The target is a DUF2551 domain-containing protein from Archaea, possibly a single domain of it.

Target sequence: MEPLRLRIKRRLEVYLELDIDGIRKFVINILLELKKVTVDMLYREINKKFKVSYSAVASTLGYIHSKLGILHAFKESYKTPTVYSLKEEYVDLIKSALVNKKPISIS

Starting nanobody (VHH), numbered sequentially along the chain: QVQLQESGGGLVQPGGSLRLSCAASGTIDSSGAMGWYRQAPGKERELVASILFVDLTSYAESVEGRFTISRDNVKNTLYLQMNSLKPEDTAMYYCRDYFHQSWGQGTQVTVSS

Predicted structure:
């Protein structure tokens, strides 16, 4: 496994492992399901189950994009919202991390 | 390896507040993953608050809205501000650095009238 891919795998695993309230797992599942999202779309989906602010959702997408490095970001023009999508080369890693066999226990 | 030392525990009345500190020795960057765990007598150690990087936090439902985890990157110190304390918060509290398999010795919090 190349060094970058291993580093991304590790960061994704800890990101999900430190998810106590389940919001991170929920967001990653939305990204897998919808393929392409904006902050507004994600805000609407998250608020079906959780109560989070628009700014918190924007920060979450920004984090997943800049720190985990698993998203493409595309802007058609400066007047349109940024569209985020999962990088196809990491979809298998993401699915594997959601089914992590290591104990994800709070103990 | 990183050494962790908790402090700030004590005896407090229900509804009171405490601020726990976890001083870290060694190299910890702002992207380090850290958390506060607690263990009541006869129970398993549970993660109650976590922080990733400077401000990406997560909380157990039982403490949401009452506890606040934060980090001072200059002092390499992790904090847990605990407000509106309840008897069920009574436990030994530990901090942990996720990337280094490090536990502190713990600090006792006792909430009793």
């Amino acid at each position: 496994m190349e060094p970058l891919r291993l580093r991304i795998k590790r960061r994704l695993e800890v990101y999900l492992e430190l998810d106590i309230d389940g919001i991170r797992k929920f967001v990653i599942n939305i990204l897998l399901e919808l393929k392409k999202v904006t902050v507004d779309m994600l805000y609407r989906e998250i608020n079906k189950k959780f109560k989070v602010s628009y700014s918190a959702v924007a920060s979450t997408l920004g984090y997943i994009h800049s720190k985990l490095g698993i998203l493409h970001a595309f802007k058609e023009s400066y007047k349109t919202p940024t569209v985020y999508s999962l990088k196809e080369e990491y979809v298998d890693l993401i699915k594997s991390a959601l089914v992590n066999k290591k104990p994800i226990s709070i103990s | 390896q990183v050494q962790l030392q908790e402090s700030g525990g004590g005896l407090v009345q229900p509804g009171g507040s405490l601020r726990l500190s976890c001083a870290a020795s060694g190299t910890i960057d702002s992207s380090g993953a850290m958390g506060w765990y607690r263990q009541a007598p006869g129970k398993e150690r549970e993660l109650v608050a976590s922080i990733l990087f400077v401000d990406l936090t997560s909380y157990a439902e039982s403490v949401e809205g009452r506890f606040t985890i934060s980090r001072d990157n200059v002092k390499n110190t992790l904090y847990l501000q605990m407000n509106s304390l309840k008897p069920e918060d009574t436990a030994m509290y530990y901090c942990r650095d996720y990337f280094h398999q490090s536990w502190g010795q713990g600090t006792q919090v006792t909430v009793s009238s």

Nothing here has been measured: every structure and every effect on binding is a computed prediction.

The first step is S31D, in the binder's CDR1. Modeling suggests that, with this mutation, the binder loses much of its affinity for the target. S31 has no lasting contact with the target, and the D31 variant cannot be placed on it with confidence. Since the serine has no evident interaction to lose, the contacts do not explain the drop. The starting design remains the parent sequence, the best so far and the one on which the next mutation is made.

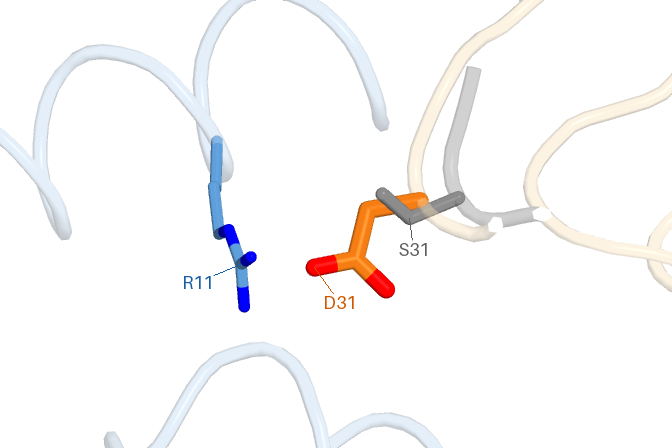
S31D laid onto the parent's pose near target R11, with the old side chain in gray, the new one in orange and the target in blue. In every panel, a dashed line is a polar contact in that particular model; the text counts only contacts that most of the models share.

Should the binder carry L52V, in CDR2, its predicted affinity will fall. L52 rests against target Y15 and Y63. The shorter valine keeps Y63 and meets target L18, but no longer reaches Y15. Both side chains are hydrophobic, so the difference is probably one of fit, with the exchange of Y15 for L18 paying poorly in this setting. The parent keeps its leucine.

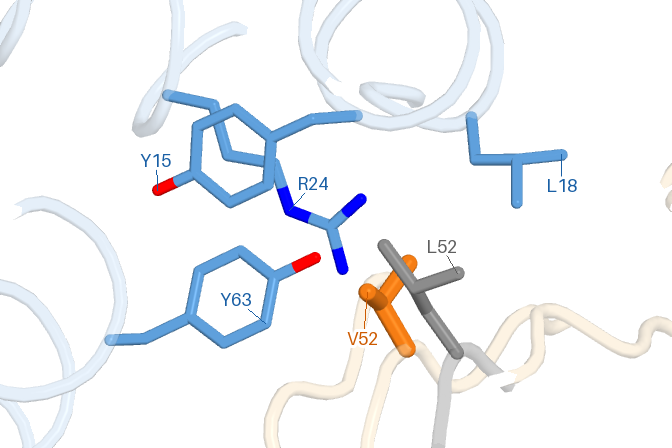
L52V with target Y15, L18, R24 and Y63.

What happens to predicted binding with S50E in CDR2 and Y98Q in CDR3 is that it goes down sharply. In the parent, S50 lies against target L18 and hydrogen-bonds to its backbone, while Y98 covers target V14, E17 and L18. The double mutant has no reliable pose. Glutamate may be too long and too charged for the serine's place, and glutamine lacks a ring to lay over nonpolar side chains. Either could be responsible, and neither is kept.

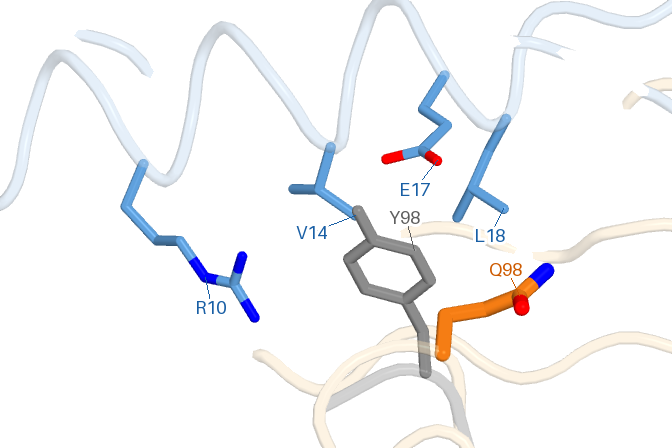
Y98Q laid onto the parent's pose, with target R10, V14, E17 and L18.

Upon A33G, in CDR1, the modeled binder gains affinity for the target. A33 only grazes target V14 and L18, and glycine retains just a faint contact with L18. Elsewhere, binder F53 loses its packing against target Y63, so the contacts offer no clear reason for the gain. Removing the methyl group may give the loop room or freedom to settle differently. A33G enters the parent sequence.

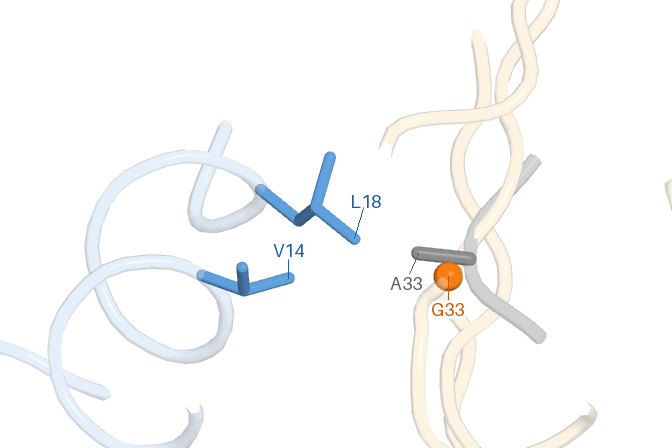
A33G with target V14 and L18.

If the binder carries T57W, in CDR2, its affinity is expected to fall steeply. T57 makes only light contact with target R24, and the tryptophan variant yields no dependable pose. Threonine is small and suits an extended backbone, so a large indole in its place may disturb this stretch of CDR2. The parent retains T57.

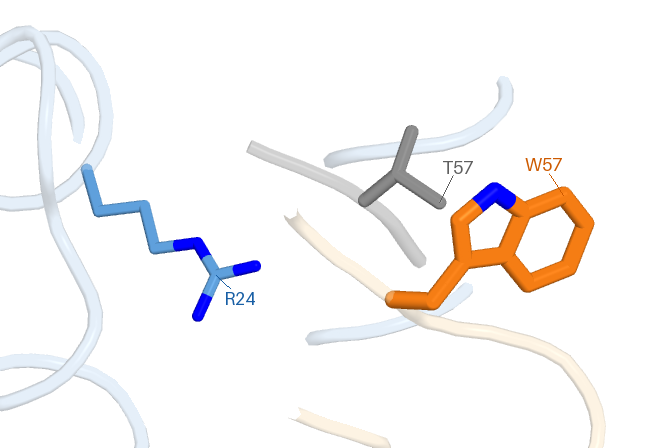
T57W beside target R24.

With L56Y and Y59L, both in CDR2, predicted binding goes down a long way. L56 nestles against target Y15, R24 and Y63, whereas Y59 merely brushes target I20 and D21. Once both are changed, the binder has no convincing placement. A rigid tyrosine ring might not fit the space that leucine fills, but the loss of Y59 could matter too. Both mutations are dropped.

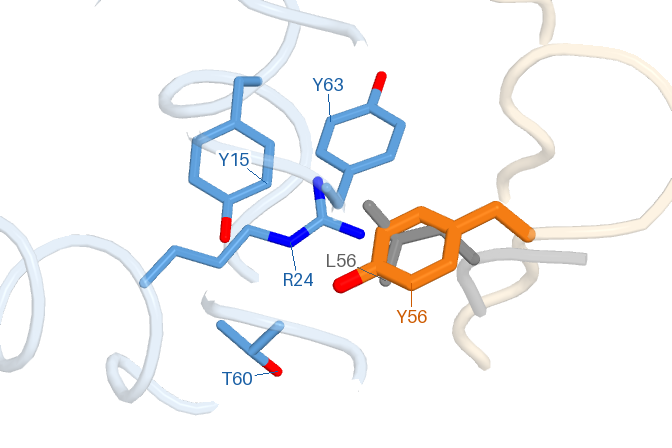
L56Y with target Y15, R24, T60 and Y63.

The next step combines S31D and L52V on the parent containing G33. Modeling suggests that the binder gains a great deal of affinity. Where S31 had no stable contact, D31 forms salt bridges with target R7 and R11 and also lies against R11. Position 52 shifts from target Y15 and L18 with leucine to V14 and L18 with valine. Its neighbor, binder F53, picks up packing against target R11, Y15 and Y63.

An aspartate is a natural partner for these arginines, and the smaller valine may let F53 settle against the target's tyrosines. Yet each mutation alone lowered the predicted affinity of the starting design. The benefit therefore seems to depend on their pairing, on G33, or on both, and cannot be assigned to either one. Both join the parent sequence.

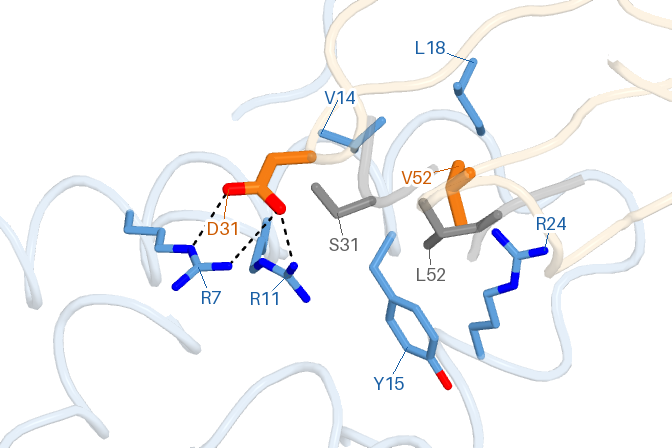
S31D and L52V with target R7, R11, V14, Y15, L18 and R24.

Should the binder carry S58Q, in CDR2, its computed affinity will drop. S58 sits against target I20 and hydrogen-bonds to its backbone. Glutamine preserves these interactions, adding packing with target D19 and a hydrogen bond to target D21. However, binder S50 and Y98 both lose their packing on target L18, and the backbone hydrogen bond between binder T57 and target R24 disappears. The longer side chain appears to make local gains at the expense of the surrounding fit, and S58 stays.

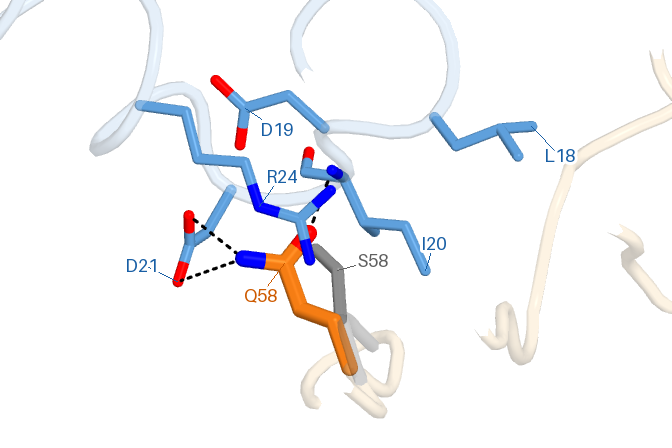
S58Q with target L18, D19, I20, D21 and R24.

What happens to modeled binding with L56Y in CDR2 and Q101M in CDR3 is that it plunges. L56 is again lodged against target Y15, R24 and Y63, Q101 has no persistent target contact, and the variant cannot be positioned reliably. L56Y has now appeared in two pairs with the same result, which makes it the likelier cause, although it has not been tested alone. The parent is unchanged.

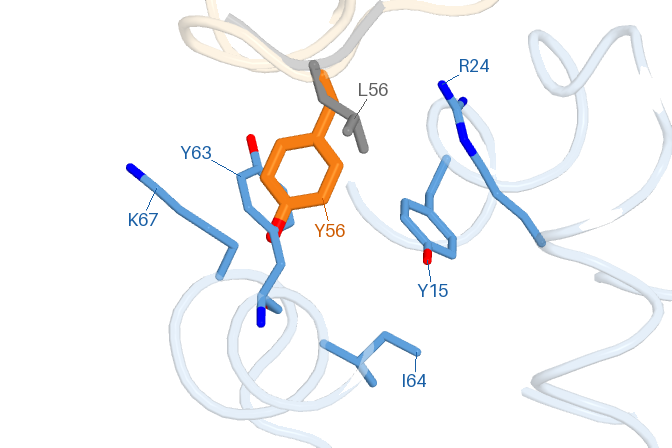
L56Y laid onto the parent's pose, with target Y15, R24, Y63, I64 and K67.

Upon F53G, in CDR2, the binder is predicted to retain about the same affinity. F53 lies against target R11, Y15, Y63 and L68, while glycine only skims Y63. Binder V52 also loses target V14, and binder D55 loses its hydrogen bond to target Y63. Meanwhile binder D31 gives up its packing on R11, but gains a backbone hydrogen bond with Y63 as well as packing and a salt bridge with target K67. These new interactions plausibly make up for the missing ring. With no clear gain, the parent keeps F53.

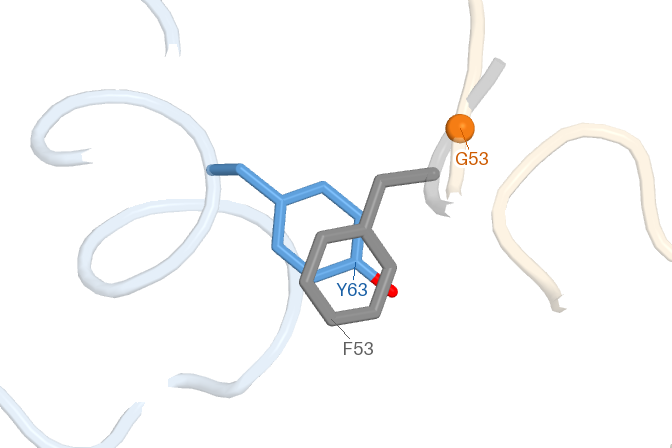
F53G near target Y63, with the old binder laid onto the new pose.

If the binder instead carries F53I, its predicted affinity will fall a long way. Isoleucine meets target Y63 and K67 but lets go of R11, Y15 and L68. As with glycine, binder V52 loses target V14 and the D55 hydrogen bond goes. Binder Y98 also loses target L18, while binder L56 gains a backbone hydrogen bond with target R24. Lost bulk alone cannot be the reason, since glycine is tolerated. More likely, the branched side chain neither reproduces the flat ring's packing nor permits the compensating D31 contacts. The mutation is discarded.

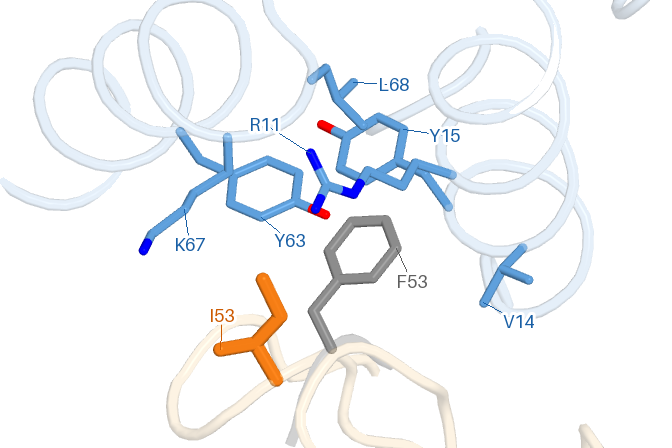
F53I with target R11, V14, Y15, Y63, K67 and L68.

With F99R, in CDR3, predicted binding goes down. F99 rests on target R10 and V14. Arginine loses this packing and brings its positive charge close to that of R10. An aromatic ring can lie comfortably along an arginine and a valine, so lost packing, perhaps compounded by repulsion, is a reasonable explanation. F99 remains in the parent.

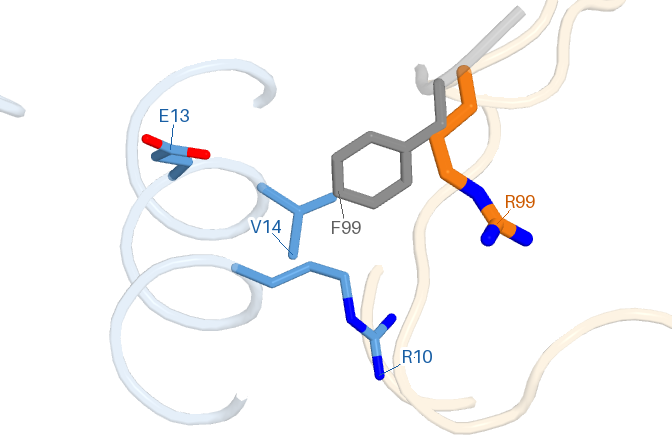
F99R with target R10, E13 and V14.

Modeling suggests that I51W, in CDR2, costs the binder affinity. Both isoleucine and tryptophan make only glancing contact with target L18, so the interface does not account for the result. This position usually points into a nanobody's own core, where a bulky replacement could distort the support for CDR2. The parent keeps I51.

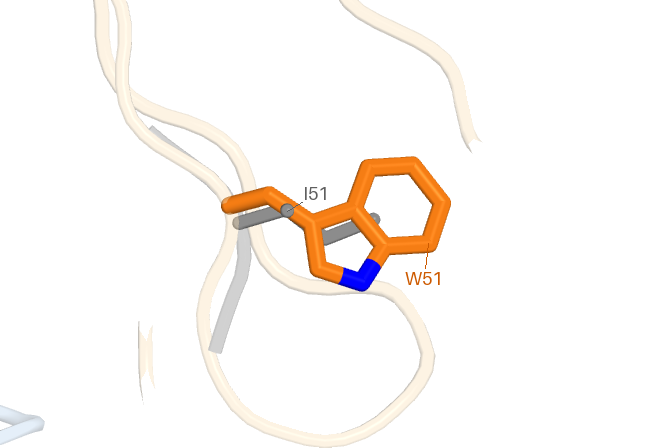
I51W, with no target residue near enough to be drawn.

Should the binder carry S58R, its affinity is predicted to fall sharply. The serine's packing against target I20 and its hydrogen bond to that residue's backbone are lost, and the arginine ends up near the like charge of target R24. The backbone hydrogen bond between binder T57 and R24 disappears, just as with glutamine. Both results suggest that long side chains fit poorly here, with repulsion probably adding to the penalty for arginine. S58 is retained.

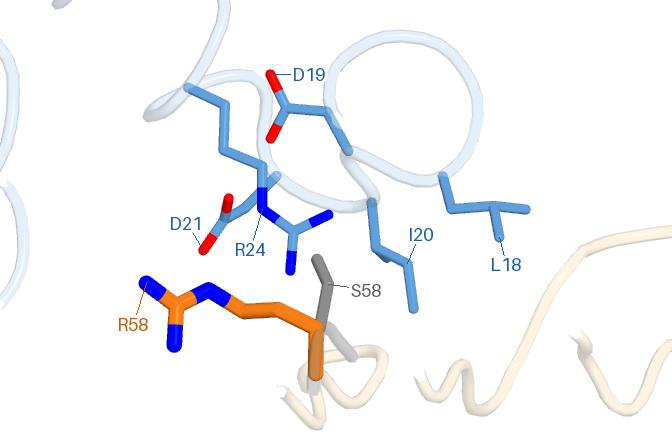
S58R with target L18, D19, I20, D21 and R24.

What happens to computed binding with F99Q is that it declines. The ring's packing against target R10 and V14 gives way to a marginal contact with R10. Glutamine is neutral and still does worse than phenylalanine, so charge is unlikely to be the whole explanation for F99R. What both replacements lack is the ring's broad nonpolar face. The parent sequence stays as it is.

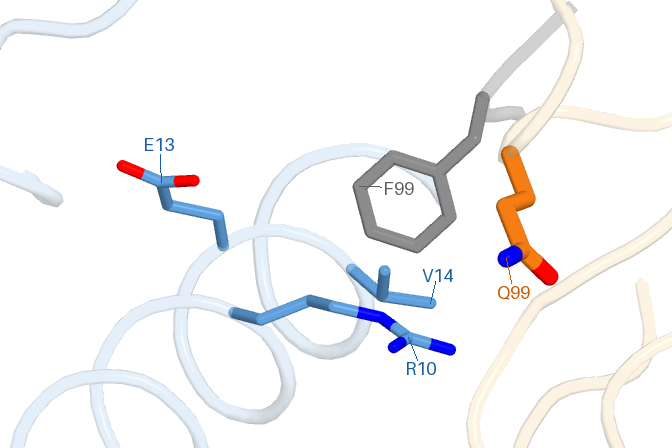
F99Q with target R10, E13 and V14.

Upon D31T in CDR1 and Y59S in CDR2, the modeled binder loses much of its affinity. D31's salt bridges to target R7 and R11 vanish, and threonine finds no stable contact. S59, like the tyrosine before it, only brushes target I20 and D21. Binder D55 gains packing against target Y63, but binder L47 loses target L18, F99 loses target V14, and T57 loses its backbone hydrogen bond with target R24. The missing negative charge is the most visible cause, though a contribution from Y59S cannot be excluded. Neither mutation is carried forward.

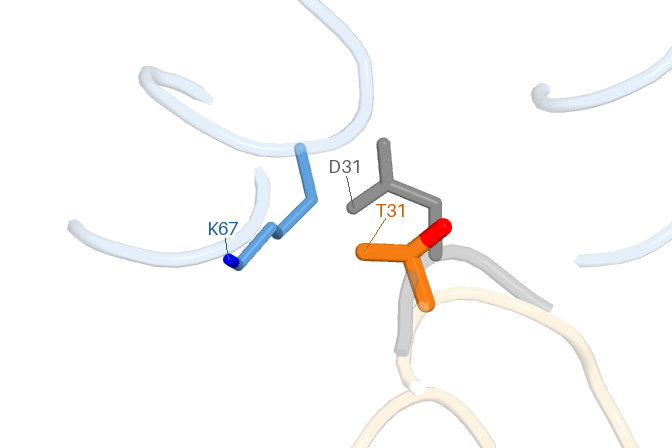
D31T near target K67, with the old binder laid onto the new pose.

The best design overall carries S31D, A33G and L52V. It has a confidently modeled interface and is predicted to bind far better than the starting nanobody.

Final sequence: QVQLQESGGGLVQPGGSLRLSCAASGTIDSDGGMGWYRQAPGKERELVASIVFVDLTSYAESVEGRFTISRDNVKNTLYLQMNSLKPEDTAMYYCRDYFHQSWGQGTQVTVSS

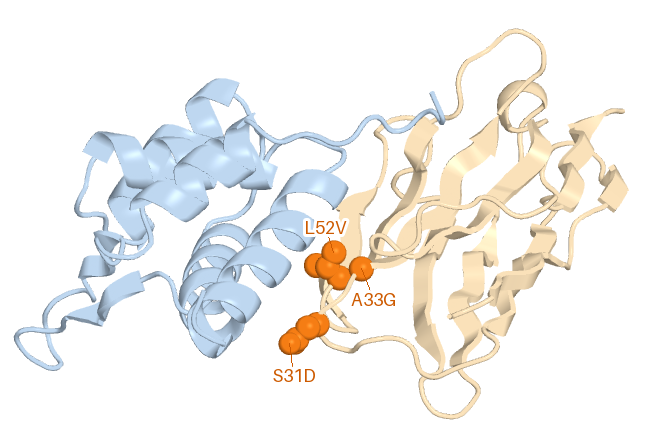
The final complex, with the target in pale blue, the binder in pale orange and the mutated positions as orange spheres.

The predictions favor a binder that covers the target's hydrophobic patch and meets the neighboring arginines with negative charge. Target V14, Y15, L18, I20 and Y63 are covered by the nonpolar and aromatic side chains of binder L47, V52, F53, L56, Y98 and F99, while framework Y37 and W103 rest on target I104 and I106. Binder D31 pairs with target R7 and R11, and binder D29 with target R10. D31 and V52 are favored as a pair alongside G33, though neither helped the starting design alone.

Small polar residues appear to suit binder positions 50, 57 and 58, where hydrogen bonds involve the backbone around target L18, I20 and R24. Position 99 favors its aromatic ring, and position 53 accepts phenylalanine or glycine but not isoleucine. The predictions argue against positive charge near target R10 or R24, long side chains at binder position 58, tryptophan at 51 or 57 and, less certainly, tyrosine at 56.